**Substitutions in an 81-residue minibinder against a MaoC family dehydratase from Bacteroidota**

Target sequence, MaoC family dehydratase: MDKKSIEVGEKYFHQISFSQNDVIKFAELTNDTNPIHLDEEYASKSIFKKTIVPGFLSGAVFSKVFGTLFPGIGTIYLYQEMKFKKPVFVNENYLAEFEVLEIDKIKNRATIYCKLIDLVGTIYIEGKAIVMHPDRIN

Starting binder sequence, the first incumbent: MSPEQRQIEAYHEEMKALLARLEKIAFAKGDEPLLNRGYGSAGRVADARGKHSTDDPDDQKILIAAYEQAIAELQEMLAAQ

Folding the sequences together gives this model.
């Protein structure tokens, strides 16, 4: 089956929300037990005033999208940088936004700008990835 | 609040309502491509909101146009269902 190769300037958007159960599971898996993510009383005294989603849990949405949606299954993840600009909260709706900046057709690699935003364009995470896909990046 | 700011707020609520309707249809059908198109329309507005001020008259015109385009796209998607 022929799938269209992605193109420079192409944008992709994916909705994501995080539950407190997601945060608990992440902490159980990683042993990242920082009370800022898990303890509501502790977090209520912080500058955030409530628990926040761990940065690497919220940033994992980029891996989900690259590996299952855009470019999709078969994507190999080569590089990711992320800047954590604002706290991410549970039970709020976010958009992961992607823009293809460059394509290396010889190596089947794309440089993709990625960010986590809300519906009014507030940036929570801003980053850049390099991915490879022999069928979707050529 | 200026009339343009009120219009932007009204369009934002209309876009959200259209997107929510589209989400329900896409989820019921398992139609992930439809859902992705809907978030594409809303996402382009969100990107514009991040680049433009709702307080600036020239930016207001850009934002209003972006909302109008997204609302039309979402309405077309819904009408095709």
């Amino acid at each position: 089956m022929d799938k269209k190769s992605i193109e420079v300037g192409e944008k992709y958007f994916h909705q994501i929300s995080f539950s407190q159960n997601d945060v608990i599971k992440f902490a159980e898996l990683t042993n990242d037990t920082n009370p800022i993510h898990l303890d509501e009383e502790y977090a209520s005294k912080s500058i955030f005033k409530k628990t926040i989603v761990p940065g690497f849990l919220s940033g994992a949405v980029f891996s989900k999208v690259f590996g299952t949606l855009f470019p999709g299954i078969g994507t190999i993840y080569l590089y990711q940088e992320m800047k954590f600009k604002k706290p991410v909260f549970v039970n709020e709706n976010y958009l992961a936004e992607f823009e293809v900046l460059e394509i290396d057709k010889i190596k089947n690699r794309a440089t993709i700008y990625c960010k986590l935003i809300d519906l009014v364009g507030t940036i929570y995470i801003e980053g850049k990835a390099i991915v490879m896909h022999p069928d979707r990046i050529n | 609040m200026s009339p343009e700011q009120r219009q932007i707020e009204a369009y934002h609520e209309e876009m959200k309502a259209l997107l929510a309707r589209l989400e329900k249809i896409a989820f019921a059908k398992g139609d992930e491509p439809l859902l992705n198109r809907g978030y594409g329309s809303a996402g382009r507005v969100a990107d514009a909101r991040g680049k433009h001020s709702t307080d600036d008259p020239d930016d207001q015109k850009i934002l209003i146009a972006a909302y109008e385009q997204a609302i039309a796209e979402l309405q077309e998607m819904l009408a095709a269902q």

Every structure and every outcome reported here is a computed prediction; none was measured at the bench.

1. The first candidate carried Y39M/A46E, both in the binder's second helix. In the incumbent, Y39 lay against target residues Q15 and L95, and A46 rested on target L119. The complex between the target and the Y39M/A46E variant was predicted to bind much less tightly than the incumbent, which was therefore retained. The model settled on no dependable arrangement for either new side chain. A plausible reason is that M39 lacks the aromatic ring of tyrosine while E46 sets a charge near a greasy leucine, but the pair cannot be separated.

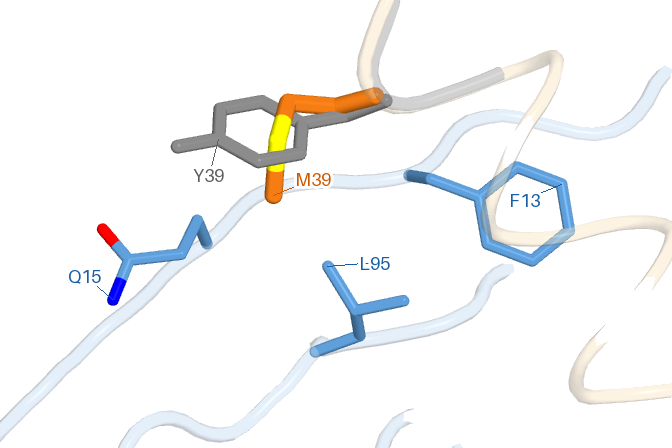
Close-up of Y39M laid onto the earlier design's pose, with the old side chain in gray, the new one in orange and target residues F13, Q15 and L95 in blue. These views use one predicted model apiece and draw its polar contacts as dashes; a bond that most other predictions lack is treated as absent in the text.

2. The second candidate combined E32D/S41I/G43E in helix 2 with H52Y in the loop that follows. E32 had only grazed target L69, G43 had made marginal contact with target F13 and L95, and S41 and H52 had no lasting contact with the target. Bearing the E32D/S41I/G43E/H52Y substitutions, the binder was predicted to bind the target far less strongly, and the incumbent stayed in place. No reliable placement emerged for any of the four residues. One possible contributor is G43E, which brings a negative charge towards two hydrophobic target residues; the test does not isolate it.

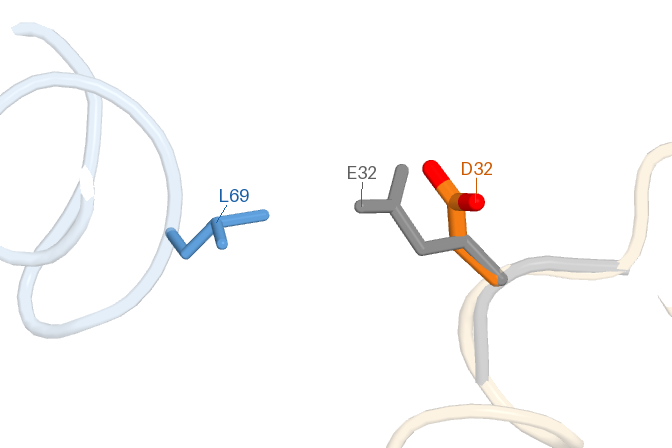
Close-up of E32D laid onto the earlier design's pose, with target residue L69.

3. The third candidate joined H12I in helix 1 to Y39T/G43K/D47S in helix 2. H12 had packed against target L119, Y39 against target Q15 and L95, and G43 had skimmed F13 and L95. D47 had formed salt bridges with target K11 and K115, although it also sat near the like charge of target E97. It seems that H12I/Y39T/G43K/D47S, when placed in the incumbent, is strongly unfavorable to predicted binding; the incumbent was kept. The new side chains had no trustworthy modelled position. Loss of the negative charge at D47 may have mattered, since serine cannot form a salt bridge, but three other substitutions came with it.

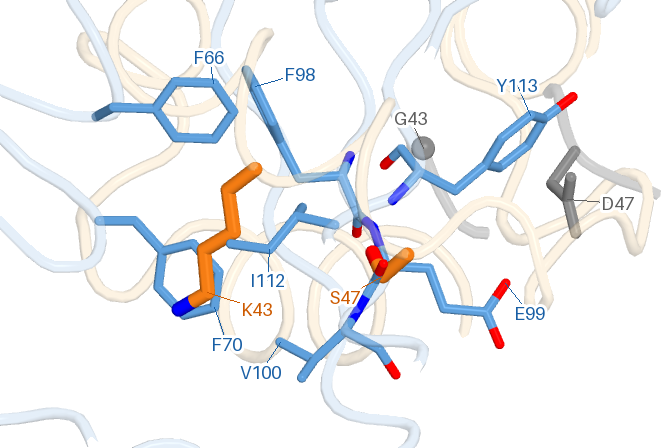
Close-up of D47S and G43K laid onto the earlier design's pose, with target residues F66, F70, F98, E99, V100, I112 and Y113.

4. The fourth candidate made a single substitution, G50S, near the end of helix 2. G50 had little more than brushed target V120 and G121. The predicted effect of G50S on binding was positive, and this variant became the incumbent. S50 was modelled with a hydrogen bond to target K115 and contacts with target G121 and I123, while the binder's unchanged A46 gained a contact with target I117. The likely reason is that serine offers a small polar side chain where glycine had none.

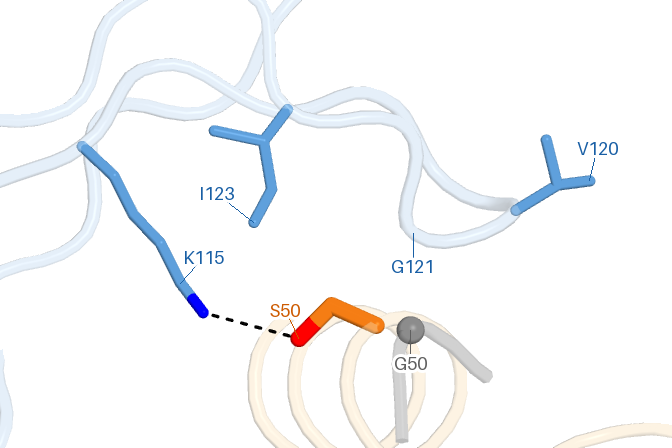
Close-up of G50S, with target residues K115, V120, G121 and I123.

5. The fifth candidate, built on the G50S design, carried N36Q/G43A in helix 2. N36 had been in slight contact with target Y12, and G43 in slight contact with target F13 and L95. Assessed with N36Q/G43A, the binder was predicted to outperform the incumbent and replaced it. Q36 packed against target Y12 and F13 and hydrogen-bonded to the backbone of F13; A43 also met F13. Elsewhere, the binder's E32 gained a hydrogen bond and packing with Y12, and Y39 gained contact with F13. In exchange, R44 lost F13, A46 lost I117 and D47 lost its salt bridge with K11. The longer amide of glutamine probably helped it reach the target, though the share owed to G43A is unknown.

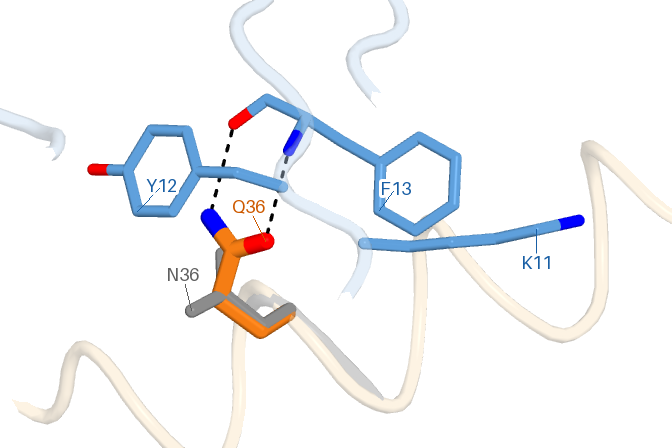
Close-up of N36Q, the old binder laid onto the new pose, with target residues K11, Y12 and F13.

6. The sixth candidate paired Y39V with R49A, both in helix 2. Y39 now packed against target F13, Q15 and L95, and R49 against target V120. Y39V/R49A was predicted to leave the binder a much weaker one, so the incumbent was unchanged. V39 still touched F13 and L95 but no longer Q15, and A49 kept its contact with V120. The binder's H12 also lost V120, and Q36 lost its packing on F13. Both replacements are smaller than the originals, which may have thinned the interface, but the two effects are not resolved.

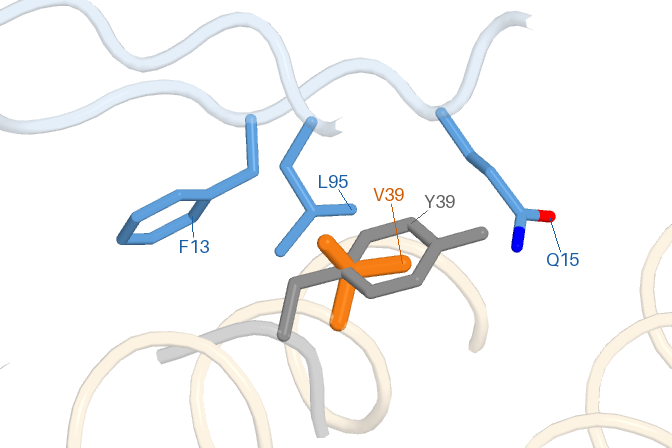
Close-up of Y39V, with target residues F13, Q15 and L95.

7. The seventh candidate combined L19I in helix 1 with A46G in helix 2. L19 had made only passing contact with target L119, whereas A46 packed against that same leucine. The complex between the target and the L19I/A46G variant was predicted to bind less tightly than the incumbent, which remained. I19 had no persistent contact, and G46 only skimmed target L119, V120 and G121. Glycine lacks even the methyl group of alanine, a probable cause of the poorer packing at position 46; how much L19I contributed is unclear.

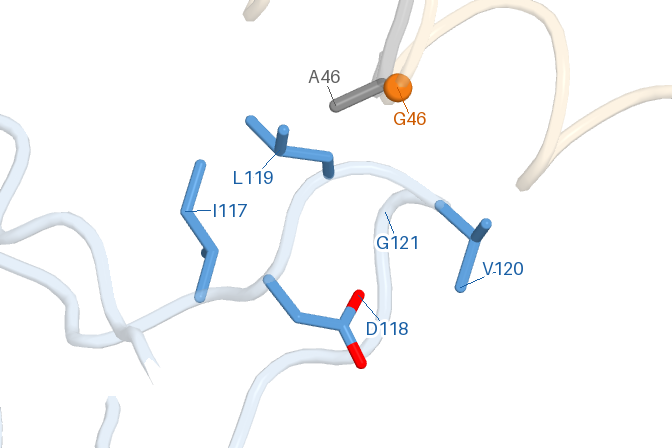
Close-up of A46G, with target residues I117, D118, L119, V120 and G121.

8. The eighth candidate tested H12F alone, in helix 1. H12 had packed against target L119 and V120. Bearing the H12F substitution, the binder was predicted to bind the target with essentially unchanged strength, and the substitution was not carried forward. F12 touched the same two target residues. Both side chains are aromatic, so either can presumably serve against these hydrophobic neighbors.

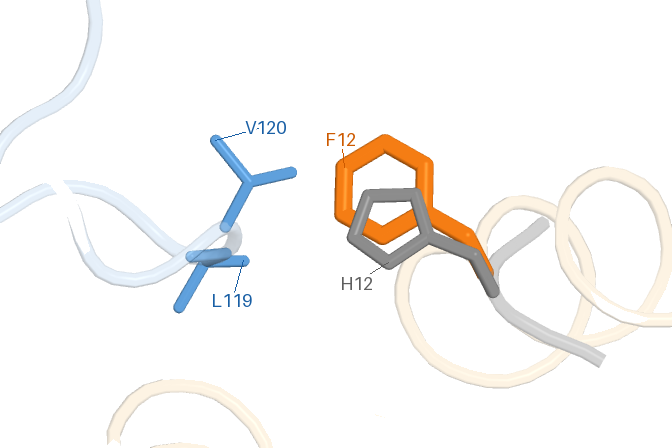
Close-up of H12F, with target residues L119 and V120.

9. The ninth candidate tested Q36L alone, in helix 2. Q36 had packed against target Y12 and F13 and hydrogen-bonded to the backbone of F13. It seems that Q36L, when placed in the incumbent, is highly unfavorable to predicted binding; the incumbent was retained. L36 received no dependable modelled position. Leucine is hydrophobic but cannot hydrogen-bond through its side chain, which suggests that the polar amide at this position matters.

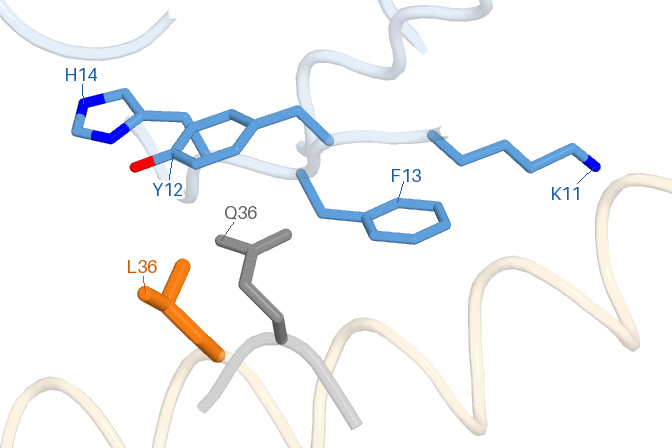
Close-up of Q36L, with target residues K11, Y12, F13 and H14.

10. The tenth candidate combined H12N/L19F in helix 1 with E32Y/R49L in helix 2. H12 had packed against target L119 and V120, L19 had grazed L119, E32 had both hydrogen-bonded to and packed against target Y12, and R49 had rested on V120. The predicted effect of H12N/L19F/E32Y/R49L on binding was strongly negative, and the incumbent stood. None of the new residues could be placed with confidence. The substitutions removed two charged side chains, at 32 and 49, which may have contributed, but the result cannot be divided among four changes.

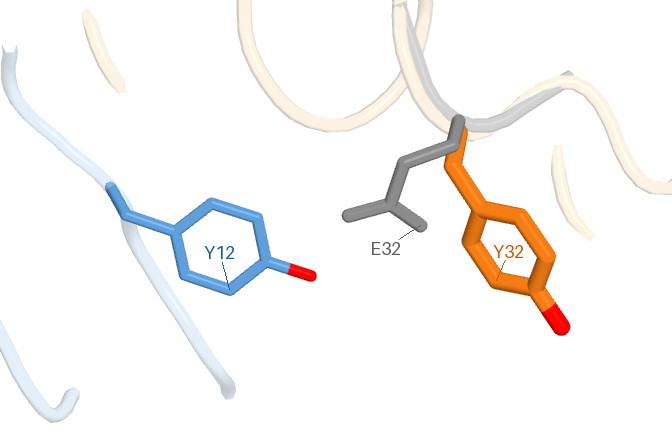
Close-up of E32Y laid onto the earlier design's pose, with target residue Y12.

11. The eleventh candidate placed K16D in helix 1 and A43H/R49Y/S50Q in helix 2. K16 had made slight contact with target L119, A43 had packed against F13, R49 against V120 and S50 against G121. Assessed with K16D/A43H/R49Y/S50Q, the binder was predicted to underperform the incumbent, which was kept. D16 still grazed L119 and Y49 still met V120. H43 touched target F13 and E97 and hydrogen-bonded to E97, while Q50 hydrogen-bonded to the backbone of G121 and packed against I123. The binder's A42 gained L119, but Q36 lost its packing on F13. The contacts do not readily explain the decline, since more appeared than vanished.

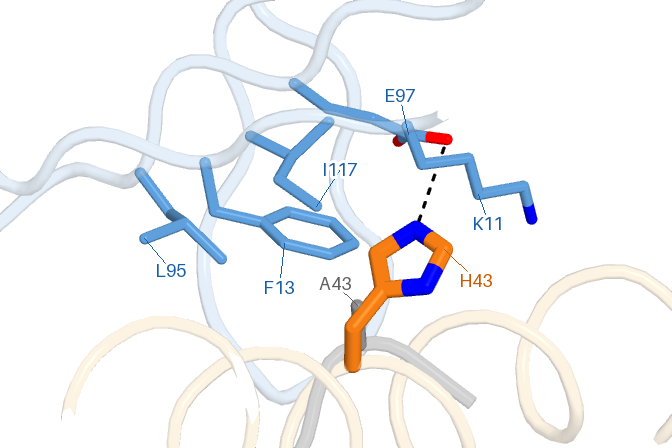
Close-up of A43H, with target residues K11, F13, L95, E97 and I117.

12. The twelfth candidate carried Q36M/A46Y in helix 2. Q36 had packed against target Y12 and F13 with a hydrogen bond to the F13 backbone, and A46 had packed against target L119. Q36M/A46Y was predicted to leave the binder far weaker, and the incumbent was unchanged. Neither new side chain had a settled modelled position. Methionine lacks the amide of glutamine and tyrosine is much larger than alanine; either change could have been harmful, and this pair does not say which dominated.

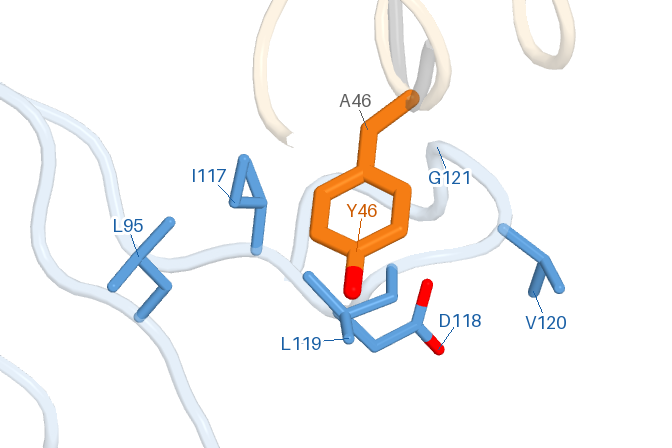
Close-up of A46Y laid onto the earlier design's pose, with target residues L95, I117, D118, L119, V120 and G121.

13. The thirteenth candidate combined L19K and E23D, both in helix 1. L19 had lightly touched target L119, and E23 had lightly touched target Q15. The complex between the target and the L19K/E23D variant was predicted to bind much less tightly than the incumbent, which stayed. K19 formed a hydrogen bond with Q15, D23 remained at the margin of Q15, and the binder's A42 gained a contact with L119. These contacts give no explanation for so large a loss.

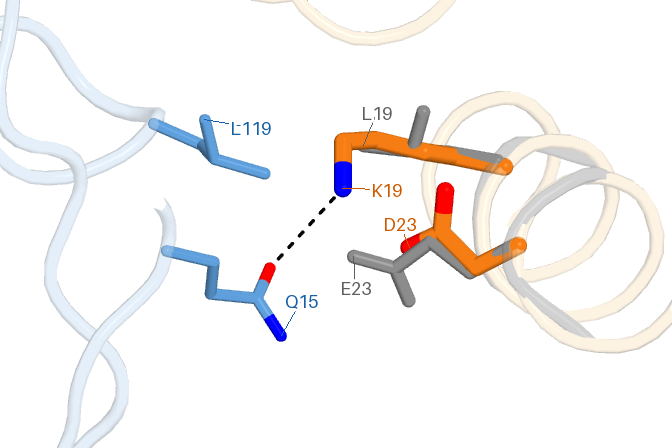
Close-up of L19K and E23D, with target residues Q15 and L119.

14. The fourteenth candidate tested R49K alone, in helix 2. R49 had packed against target V120. Bearing the R49K substitution, the binder was predicted to bind the target less strongly, and the incumbent was retained. K49 still met V120, though the binder's E32 lost its packing on target Y12. Because lysine keeps the positive charge, charge alone seems not to account for arginine's value here; its larger head group may matter.

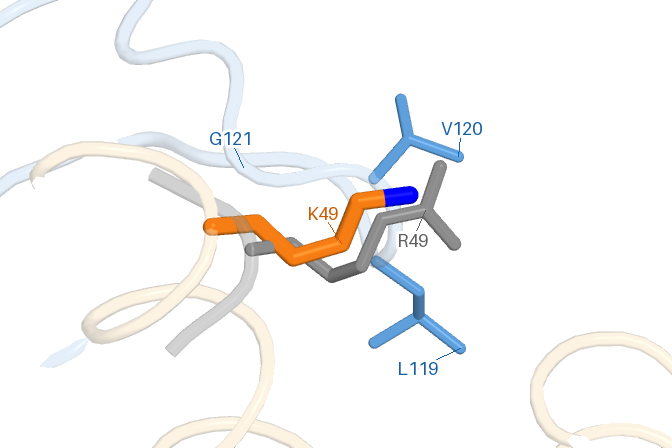
Close-up of R49K, with target residues L119, V120 and G121.

15. The fifteenth candidate combined H12A/L19V in helix 1 with E32R/A46V in helix 2. H12 had packed against target L119 and V120, L19 had grazed L119, E32 had hydrogen-bonded to and packed against Y12, and A46 had packed against L119. It seems that H12A/L19V/E32R/A46V, when placed in the incumbent, is very unfavorable to predicted binding; the incumbent remained. A12 and R32 held no stable target contact. V19 packed against L119, and V46 reached I117, L119 and G121, but the binder's S50 lost G121. The charge reversal at position 32 may explain the lost contact with Y12, without being shown to cause the overall result.

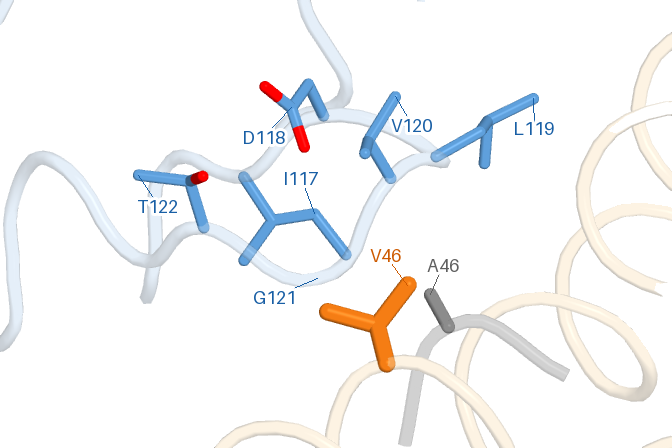
Close-up of A46V, with target residues I117, D118, L119, V120, G121 and T122.

16. The sixteenth candidate tested A46N alone, in helix 2. A46 had packed against target L119. The predicted effect of A46N on binding was strongly negative, and the incumbent was kept. N46 packed against target G121 instead of L119. Other binder residues lost contacts too: H12 with L119, E32 its packing on Y12, and Y39 with Q15. Asparagine is larger and more polar than alanine, so it probably suits the neighborhood of a leucine poorly.

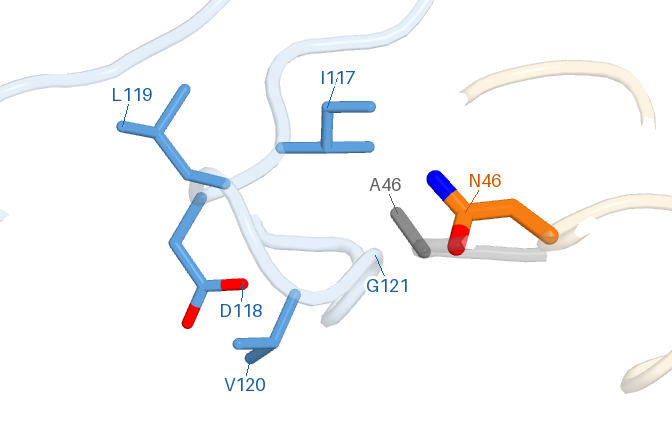
Close-up of A46N, with target residues I117, D118, L119, V120 and G121.

17. The seventeenth candidate joined E23D in helix 1 to A46K in helix 2. E23 had made faint contact with target Q15, and A46 had packed against target L119. Assessed with E23D/A46K, the binder was predicted to fall far short of the incumbent, which was retained. The model gave no firm position for either replacement. A long, charged lysine in place of a small, nonpolar alanine is a likely contributor, though E23D was not tested separately.

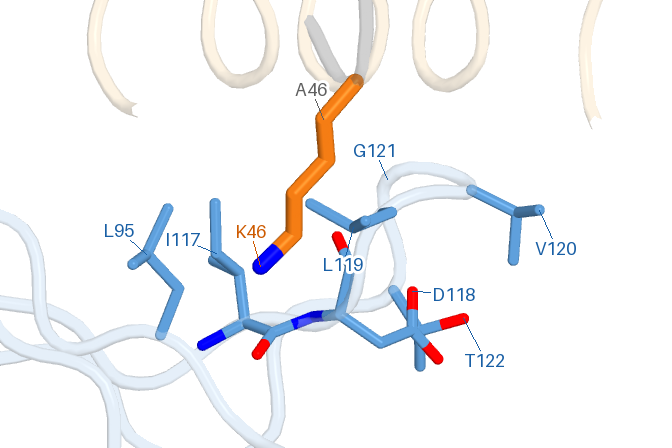
Close-up of A46K laid onto the earlier design's pose, with target residues L95, I117, D118, L119, V120, G121 and T122.

18. The eighteenth candidate combined H12F/F27R in helix 1, A42V in helix 2 and Q69K in helix 3. H12 had packed against target L119 and V120, and A42 had grazed L119; F27 and Q69 had no consistent target contact. H12F/F27R/A42V/Q69K was predicted to leave the binder a stronger one, and it became the incumbent. F12 kept both target contacts, R27 hydrogen-bonded to target Q15, V42 packed against L119, and K69 still touched nothing consistently. Since H12F alone had been neutral, the gain probably rests on the other substitutions or on the combination; valine's larger hydrophobic side chain may have helped at position 42.

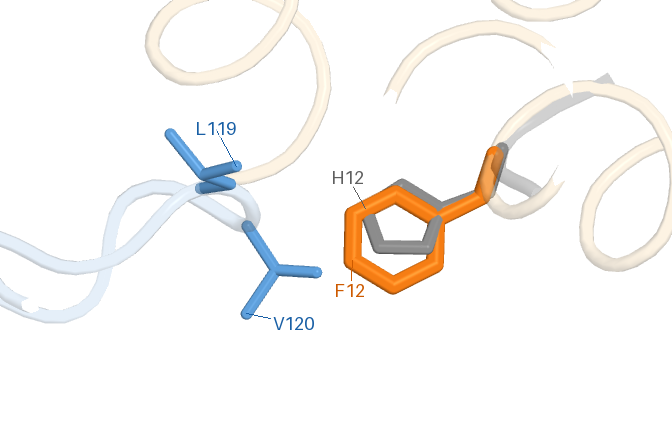
Close-up of H12F, with target residues L119 and V120.

The last incumbent was the best design overall, and was predicted to bind far more strongly than the starting binder. It differs from that binder by H12F/F27R/N36Q/A42V/G43A/G50S/Q69K.

Final binder sequence: MSPEQRQIEAYFEEMKALLARLEKIARAKGDEPLLQRGYGSVARVADARSKHSTDDPDDQKILIAAYEKAIAELQEMLAAQ

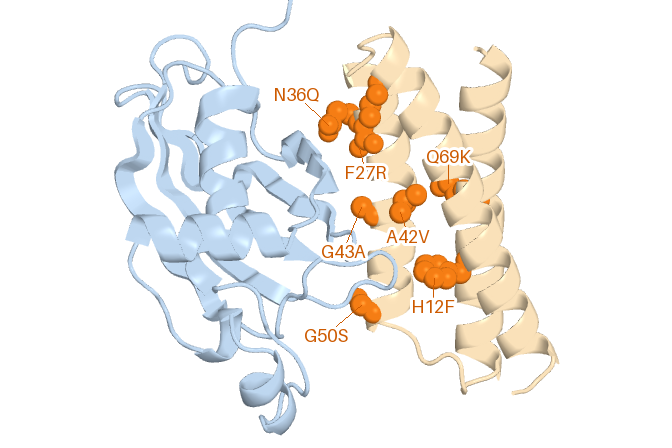
The whole final complex, with the target in pale blue, the binder in pale orange and the side chains that differ from the start as orange spheres.

Taken together, the predictions favor a binder whose second helix carries most of the interface, with support from the first. Against target Y12 and F13, position 36 favors glutamine, which combines packing with a hydrogen bond; leucine alone was strongly unfavorable, and methionine failed in a pair. Glutamate at 32 also engages Y12, and tyrosine at 39 meets F13, Q15 and L95. Every replacement tried at 32 or 39 lowered predicted binding, but always alongside other changes.

Around target L119, V120 and G121, the predictions favor small or hydrophobic side chains with a few polar partners. Position 46 favors alanine: asparagine alone was very harmful, and glycine, valine, tyrosine, glutamate and lysine all appeared in losing combinations. Position 12 accepts histidine or phenylalanine about equally. Arginine at 49 was preferred to lysine in a direct test, and serine at 50 to glycine. Valine at 42, alanine at 43 and arginine at 27 arrived in favorable combinations, so their separate worth is unproven.

What the predictions advise against is enlarging, charging or hollowing out position 46, removing the amide at 36, and assuming that an added hydrogen bond will repay a disturbed interface. The candidates with K19 or H43 gained such bonds and were still predicted to bind less well.